Q: Which surface of the target does this nanobody cover, and where does the design start? The target is a RES domain-containing protein from Pseudomonadota, possibly one domain of a longer chain.

Target sequence: MEVRNTQQRLEVAAIHRWSVAQVRLGLLEESPNWDADSPWHNSRFRDPASGQAWVVYVADHAWSGEVRLLDGRAPG

Starting nanobody: QVKLQQSGGGLVQPGGSLRLSCAASESLLNFDFVGWYRQAPGNQRELVATILSHDLIIYADSVKGRFTISRDNAKNTVYLQMNNLEPGDTAVYYCNLLKEPSEDDLDVYWGQGTQVTVSS

Structure prediction before any mutation:
């Protein structure tokens, strides 16, 4: 599964909403507060079928948020 | 009460192509996410492709460059064009429509499934 790196607010929101829906369906795994050193609320989402993972940093009204693809690496 | 009717599956040789169709009983514009999933025996169901917004489409890494999701809103139909098929693409394919009427609610609609078999 390929999710893209983005800091565009609408894309971050769509990817986040979709990712959460997939977790509710049992199709993705979520690790909340995955980047524990970040000041931003965040979750890692992982597709167990492919091993692909990404982190969503949740937007606020001062920042659009971010989606960042992971190569299986931990933050930092 | 949304009904999804799938068509277009079958048996194909490696390198071949198939096009899957999924006709909905109401407008695709009523849904937040439109996608295709697949499941082979003994495996968990996996995403193949989904349309998240007008210009944002996500493909599984294993199908990127070979599969194309599209839709025809006038026909309430979503398509999956599958090219250069491989034995690993053998699975039952399901179309899926998702709607979030509220923050805590998720309406999920699945097609009946269509078998795709790629044999050497």
């Amino acid at each position: 599964m390929e999710v893209r790196n983005t800091q565009q607010r609408l894309e971050v929101a769509a990817i986040h909403r979709w990712s959460v829906a997939q977790v509710r369906l049992g199709l993705l795994e979520e690790s909340p507060n995955w980047d524990a050193d970040s000041p931003w609320h965040n979750s890692r989402f992982r597709d167990p079928a492919s091993g692909q993972a990404w982190v969503v940093y949740v937007a606020d009204h001062a920042w659009s948020g971010e989606v960042r693809l992971l190569d299986g690496r931990a933050p930092g | 009460q949304v009904k999804l009717q799938q068509s277009g599956g079958g048996l194909v040789q490696p390198g071949g192509s198939l096009r899957l169709s999924c006709a909905a009983s109401e407008s695709l514009l009523n849904f937040d996410f439109v996608g295709w999933y697949r499941q082979a025996p003994g495996n968990q169901r996996e995403l193949v492709a989904t349309i998240l917004s007008h210009d944002l489409i996500i493909y599984a890494d294993s199908v990127k460059g070979r599969f194309t999701i599209s839709r025809d809103n006038a026909k309430n139909t979503v398509y999956l064009q599958m090219n250069n098929l491989e034995p690993g693409d053998t699975a039952v394919y399901y179309c899926n429509l998702l709607k979030e009427p509220s923050e805590d609610d998720l309406d999920v609609y699945w097609g009946q499934g269509t078998q795709v078999t790629v044999s050497s």

A: It covers a mostly helical face, from Leu10 to Leu25, flanked by the chain's first few residues. Numbering simply runs along each chain. The face mixes nonpolar side chains (Ala14, Ile15, Trp18, Ala21, Leu25) with charged ones (Arg17, Arg24, and Glu2 near the start). In the starting model, binder Phe33, Thr50, Leu52 and Ile58 crowd around target Trp18, while Asp32 and Glu100 form salt bridges with target Arg17. Leu98, Leu106 and Val108 lie against target Leu25. Everything said here about binding, structures included, is inferred by computation and not observed in an experiment.

Q: Take three mutations at once: Asp32→Lys + Phe33→Tyr in CDR1 and Leu52→Tyr in CDR2. How does the mutant fare?

A: Predicted binding is greatly reduced, and the starting design remains the incumbent. Asp32 pairs with target Arg17, Phe33 lies on Arg17 and Trp18, and Leu52 fills in against Ala14, Ile15 and Trp18. Lysine would set positive charge against positive charge at Arg17, a likely handicap. The mutant has no reliable pose, so its own contacts can't be read.

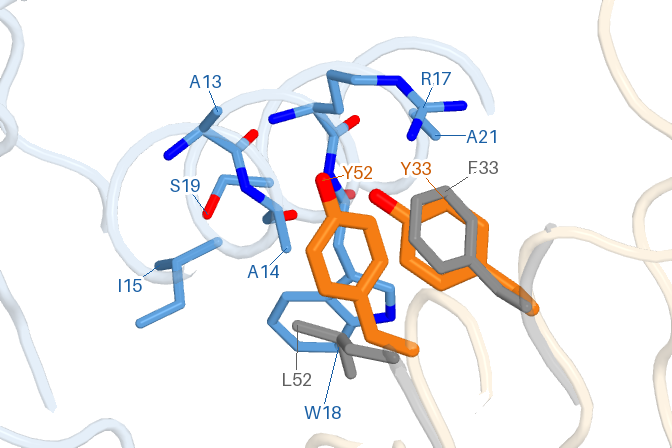
Phe33→Tyr and Leu52→Tyr laid onto the earlier design's pose, old side chains gray and new ones orange, near the target's Arg17 and Trp18 in blue. Each close-up shows one of several predicted models, with close polar atoms joined by dashes; the text follows the consensus of the predictions, so the two can differ.

Q: And Phe33→Tyr + Leu52→Tyr, with Asp32 left alone?

A: This mutant is also a far poorer predicted binder, so the incumbent stands. Keeping Asp32 does not rescue the pair, which means the lysine was not needed for a large loss. Both tyrosines bring a polar hydroxyl to spots where Phe33 and Leu52 make nonpolar contact with the target, which may be part of the problem. Which tyrosine matters more is unresolved.

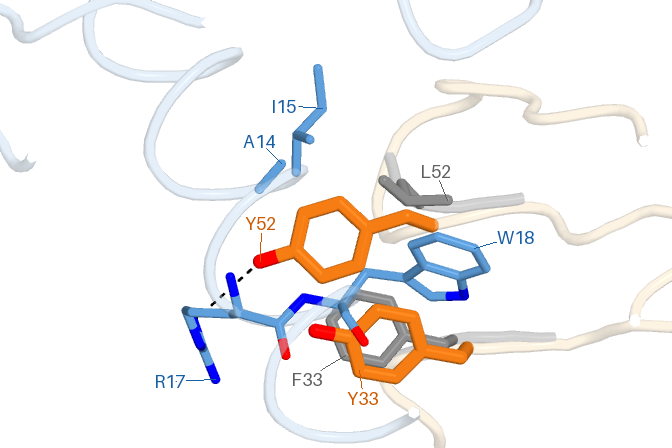
Phe33→Tyr and Leu52→Tyr beside the target's Ala14, Ile15, Arg17 and Trp18.

Q: What about Asp32→Glu, Leu52→Thr and, in CDR3, Asp104→Gly?

A: The mutant underperforms in silico, though less severely, and is not carried forward. Glutamate keeps the negative charge opposite target Arg17. Threonine, however, is smaller and more polar than the leucine that touches Ala14, Ile15 and Trp18, so lost nonpolar contact is a plausible cost. Asp104 gives a backbone hydrogen bond to target Arg24; without a dependable pose, whether Gly104 keeps it is unknown.

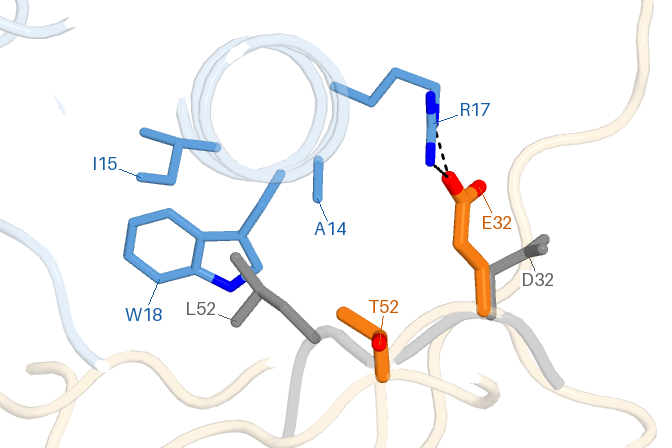
Asp32→Glu and Leu52→Thr facing the target's Ala14, Ile15, Arg17 and Trp18.

Q: Next, Ile58→Thr in CDR2 with Glu100→Val + Glu103→Arg in CDR3?

A: The modelled interface improves, and this mutant becomes the incumbent. Ile58 touched target Val3 and Trp18; Thr58 stays on Trp18 and adds a side-chain hydrogen bond to the backbone of Glu2. Val100 gives up the salt bridge with Arg17 and only grazes it. Arg103 gains a backbone hydrogen bond to Arg24, while Asp104 loses its own. Thr58's added polar contact may help, but the three mutations' shares can't be separated.

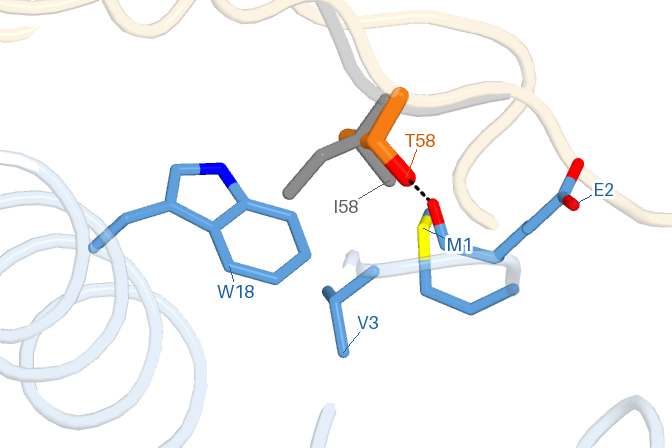
Ile58→Thr near the target's Met1, Glu2, Val3 and Trp18.

Q: Now Thr50→Asp in CDR2 and Leu98→Trp in CDR3?

A: The predicted effect is strongly negative, and the incumbent is kept. Thr50 both touches and hydrogen-bonds target Trp18, and Leu98 rests on target Leu25. A charged aspartate is probably a poor neighbour for the largely nonpolar Trp18. Tryptophan at 98 is nonpolar but much bulkier than leucine. No trustworthy pose emerges to show which change does the harm.

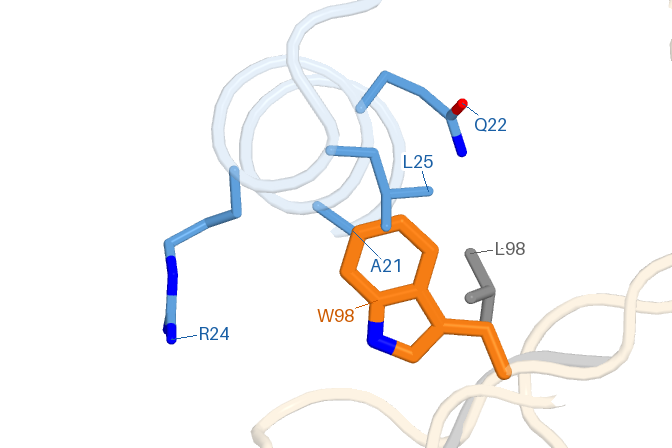
Leu98→Trp laid onto the earlier design's pose, near the target's Ala21, Gln22, Arg24 and Leu25.

Q: What happens with Phe33→Asn in CDR1 + Ser53→Glu in CDR2?

A: This mutant is a better predicted binder and replaces the incumbent. Asn33 keeps contact with target Trp18 but drops the one Phe33 had with Arg17. Ser53 had no steady contact; Glu53 now reaches Arg17 and forms a salt bridge. Opposite charges meeting there are a likely source of the gain, though the asparagine came along too. Elsewhere, His54 settles on target Leu10 and Asp104 regains its backbone bond to Arg24.

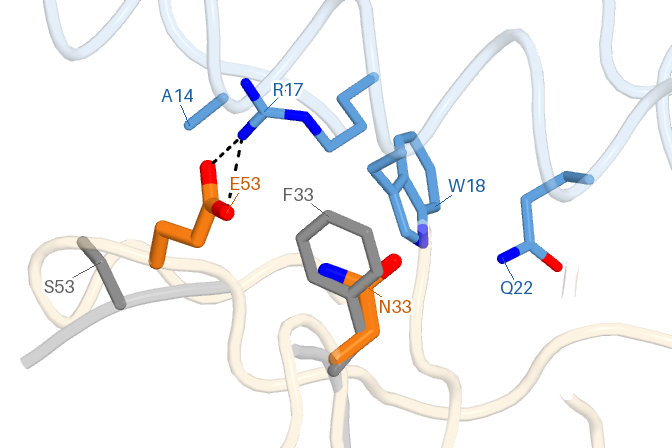
Phe33→Asn and Ser53→Glu around the target's Ala14, Arg17, Trp18 and Gln22.

Q: Consider His54→Phe in CDR2 with Leu98→Trp + Leu106→Tyr in CDR3.

A: Predicted binding is much reduced, so the incumbent holds. Yet several contacts grow: Phe54 touches target Ala14 as well as Leu10, and Trp98 reaches Ala21 besides Leu25. Tyr106 goes the other way, keeping Arg24 but losing Ala21 and Leu25, perhaps because its polar hydroxyl suits that nonpolar patch less well. Framework Leu47 loses neighbours too. These contacts do not fully account for so large a drop.

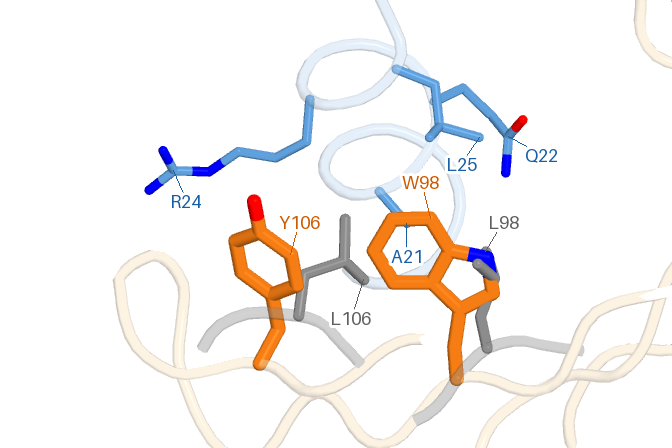
Leu98→Trp and Leu106→Tyr near the target's Ala21, Gln22, Arg24 and Leu25.

Q: How about three CDR3 mutations, Leu98→Ala + Asp104→Trp + Val108→Tyr?

A: The mutant falls far behind the incumbent in silico and is dropped. Leu98 and Val108 both press on target Leu25, and Asp104 supplies the backbone bond to Arg24. Alanine offers less nonpolar surface than leucine, so weaker contact with Leu25 is a reasonable guess. The two large aromatic residues may matter as much, but the pose is too uncertain to tell.

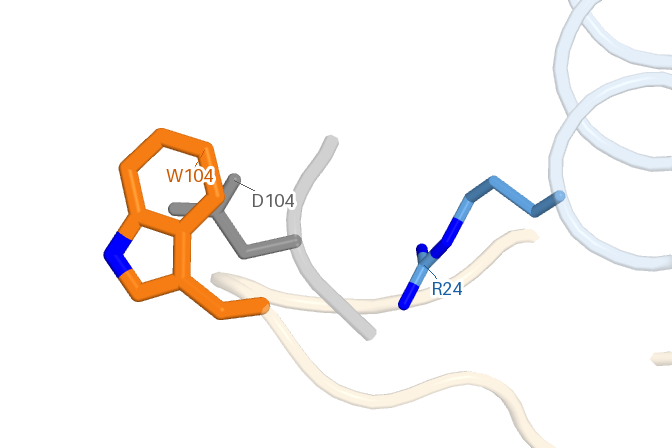
Asp104→Trp laid onto the earlier design's pose, beside the target's Arg24.

Q: Try Thr58→Asp, Val100→Leu and Asp104→Trp.

A: The modelled interface deteriorates badly, and the incumbent is unchanged. Thr58 sits against target Glu2 and Trp18, so Asp58 would place a second negative charge near Glu2; repulsion is the likeliest trouble. Val100 touches Arg17, and leucine is a modest enlargement there. Asp104→Trp again appears in a losing combination, but still not alone, and no firm pose is available.

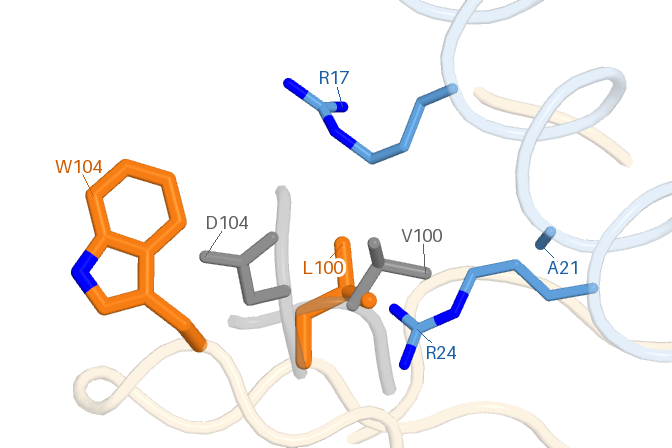
Val100→Leu and Asp104→Trp laid onto the earlier design's pose, near the target's Arg17, Ala21 and Arg24.

Q: And Leu98→Tyr + Leu106→Tyr + Val108→Asp, all in CDR3?

A: This is a far poorer predicted binder, and the incumbent stays. All three original side chains contact target Leu25, with Leu106 also touching Ala21 and Arg24. The mutations add two hydroxyls and a full negative charge to this nonpolar cluster, a probable mismatch. The model does not settle on a pose, so the blame can't be divided.

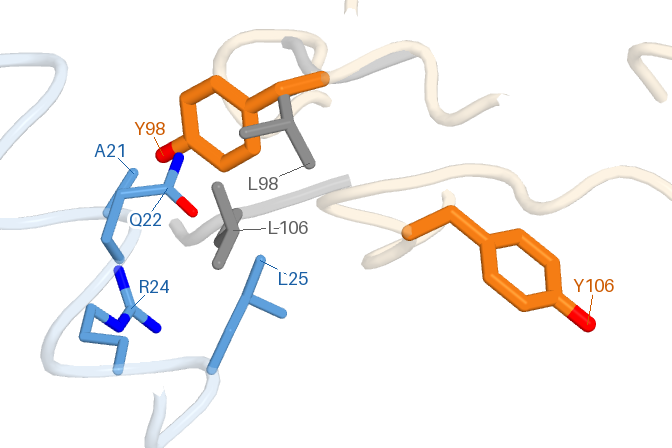
Leu98→Tyr and Leu106→Tyr laid onto the earlier design's pose, near the target's Ala21, Gln22, Arg24 and Leu25.

Q: What do Thr58→Glu, Arg103→Glu and Leu106→Tyr do together?

A: Predicted binding drops sharply, leaving the incumbent in place. Like aspartate before it, Glu58 brings negative charge close to target Glu2, which is likely unfavourable. Arg103 bonds to Arg24 through its backbone, a link that need not depend on the side chain, while Tyr106 replaces a leucine set against Ala21, Arg24 and Leu25. With the pose unresolved, the separate effects stay hidden.

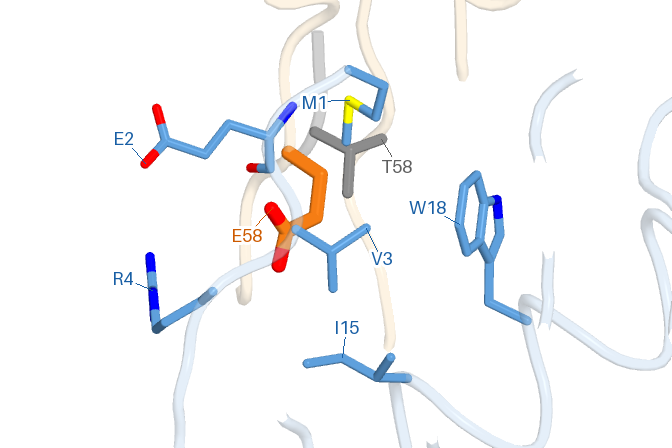
Thr58→Glu near the target's Glu2, Val3, Arg4 and Trp18.

Q: Now Glu53→Asp + His54→Trp in CDR2, with Leu98→Trp in CDR3?

A: The mutant greatly underperforms the incumbent in silico. Aspartate keeps the charge that pairs with target Arg17 but is shorter than glutamate, so it may reach less well. Trp54 is much larger than the histidine resting on Leu10, and Trp98 is once more part of a losing set. Without a reliable pose, none of the three can be singled out.

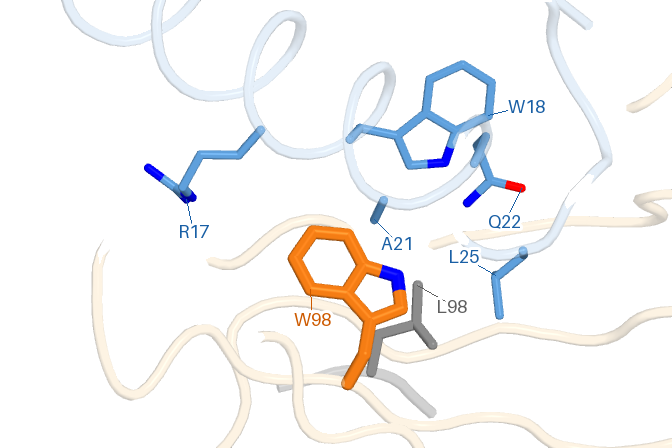
Leu98→Trp near the target's Trp18, Ala21, Gln22 and Leu25.

Q: Take Asp32→His in CDR1 with Lys99→Asn + Val108→Ile in CDR3.

A: Predicted binding is improved, and this mutant is the new incumbent. Asp32 no longer had a steady contact in the previous incumbent; His32 now rests on target Arg17. Residue 99 has no steady contact before or after. Ile108 stays on Leu25, where its slightly larger nonpolar side chain may help. Glu53 also picks up Ala14, but how the gain divides among the mutations is unknown.

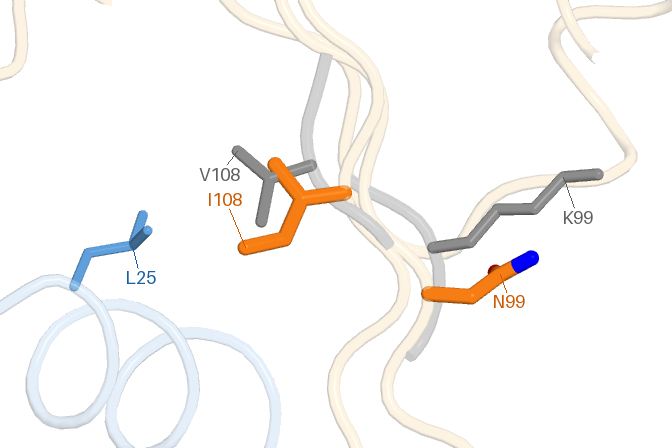
Lys99→Asn and Val108→Ile, with the target's Leu25.

Q: What about Asn33→Leu, His54→Ile and Val100→Tyr?

A: The mutant is a poorer predicted binder, by a plain rather than large margin, and the incumbent remains. The new side chains all make contact: Leu33 on target Trp18, Ile54 on Leu10 and Glu11, Tyr100 on Arg17 and Ala21. Meanwhile His32 loses Arg17, Thr50 loses its packing on Trp18, and Leu52 loses Ile15. Those losses nearby may outweigh the local gains.

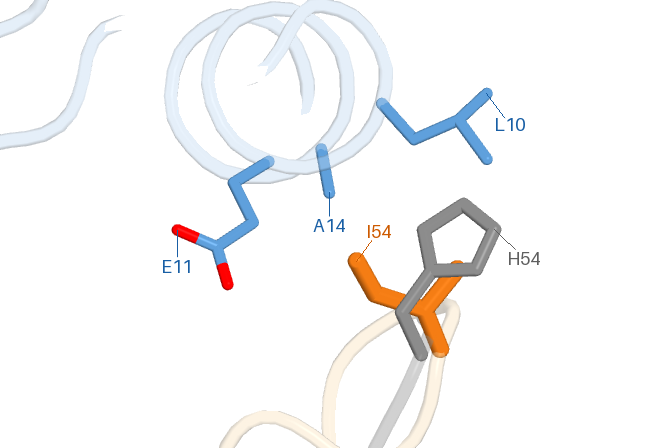
His54→Ile beside the target's Leu10, Glu11 and Ala14.

Q: And Asn33→Arg together with Asp104→Val?

A: The predicted effect is strongly negative, so nothing changes in the incumbent. Asn33 lies on target Trp18, with Arg17 next in the chain; a long, positively charged arginine may be repelled there. Val104 replaces the residue whose backbone bonds to Arg24. The pose is too unsure to show what becomes of either contact.

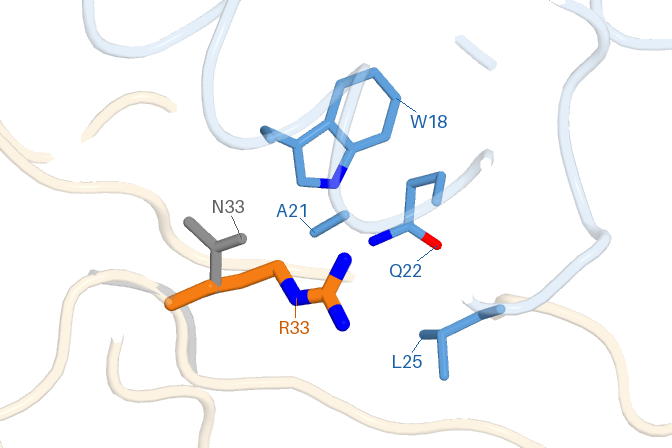
Asn33→Arg laid onto the earlier design's pose, near the target's Trp18, Ala21, Gln22 and Leu25.

Q: Next, Leu56→Tyr in CDR2 with Val100→Glu + Arg103→Tyr in CDR3?

A: The modelled interface is much worse, and the incumbent is retained. Glu100 does restore a salt bridge with target Arg17, but that is not enough here. Tyr56 gains Leu10 while losing Arg4 and Ile15. Arg103 had packed on Val20, bonded to Arg24 through its backbone and paired with Glu30; Tyr103 only brushes Arg24. Losing the attraction between Arg103 and Glu30 is a probable cost.

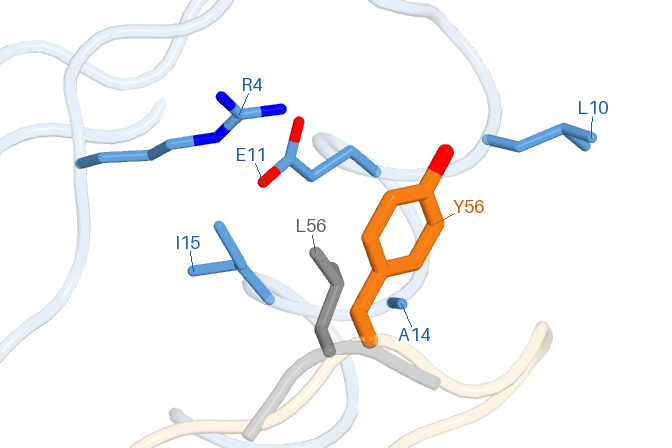
Leu56→Tyr near the target's Arg4, Leu10, Glu11 and Ile15.

Q: Last, Tyr59→Arg in CDR2 and Leu98→Phe + Asp104→Ser in CDR3?

A: Predicted binding is again far below the incumbent's. Arg59 keeps the backbone-to-backbone bond with target Glu2 and adds a salt bridge, while Ser104 keeps its backbone bond to Arg24. Phe98 packs on Ala21, where Leu98 had only light contact. Thr58 loses its hydrogen bond to Glu2's backbone, but that alone hardly explains so large a fall; the contacts leave the result largely unexplained.

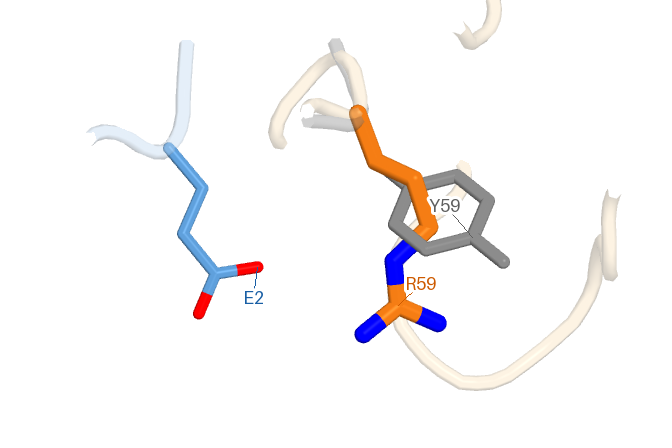
Tyr59→Arg beside the target's Glu2.

Q: Which design finishes as the best?

A: The mutant that brought in His32, Asn99 and Ile108. It also carries Asn33, Glu53, Thr58, Val100 and Arg103, and is predicted to bind far better than the starting design.

Final nanobody: QVKLQQSGGGLVQPGGSLRLSCAASESLLNFHNVGWYRQAPGNQRELVATILEHDLITYADSVKGRFTISRDNAKNTVYLQMNNLEPGDTAVYYCNLLNVPSRDDLDIYWGQGTQVTVSS

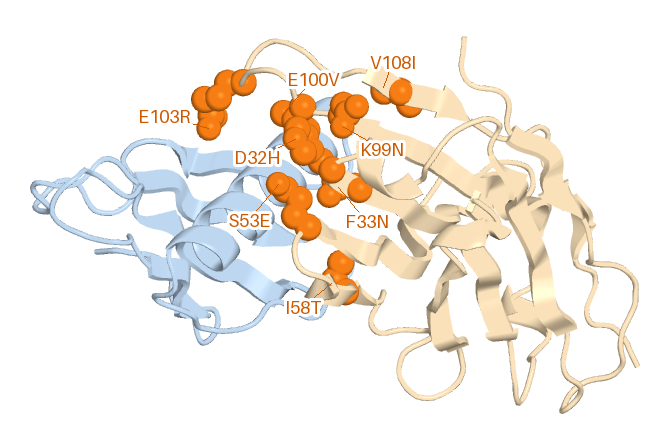
The whole final complex, with the target in pale blue, the binder in pale orange and the side chains that differ from the start as orange spheres.

Q: What, then, does this target want from a binder?

A: The predictions favor a nonpolar core with charges placed opposite their partners. Around target Trp18, keep Leu52 and Thr50, with Asn33 and Thr58 beside them. Tyrosine or threonine at 52, aspartate at 50, and tyrosine, leucine or arginine at 33 appear only in losing mutants.

Against target Leu25, the favored side chains are Leu106 and Ile108. Leu98 is also best left alone: alanine, phenylalanine, tyrosine and tryptophan all accompany large losses, though always with other mutations.

For charge, Glu53 suits target Arg17 and Arg103 suits Glu30. Near Glu2, Lys64 supplies a salt bridge, whereas acids at 58 are best avoided. An extra salt bridge is no guarantee, as Glu100 and Arg59 show. Asp104 matters through its backbone bond to Arg24, and every mutant replacing it is predicted to be worse, even one that keeps the bond. Since nearly all these mutations were made in groups, each lesson about a single position remains tentative.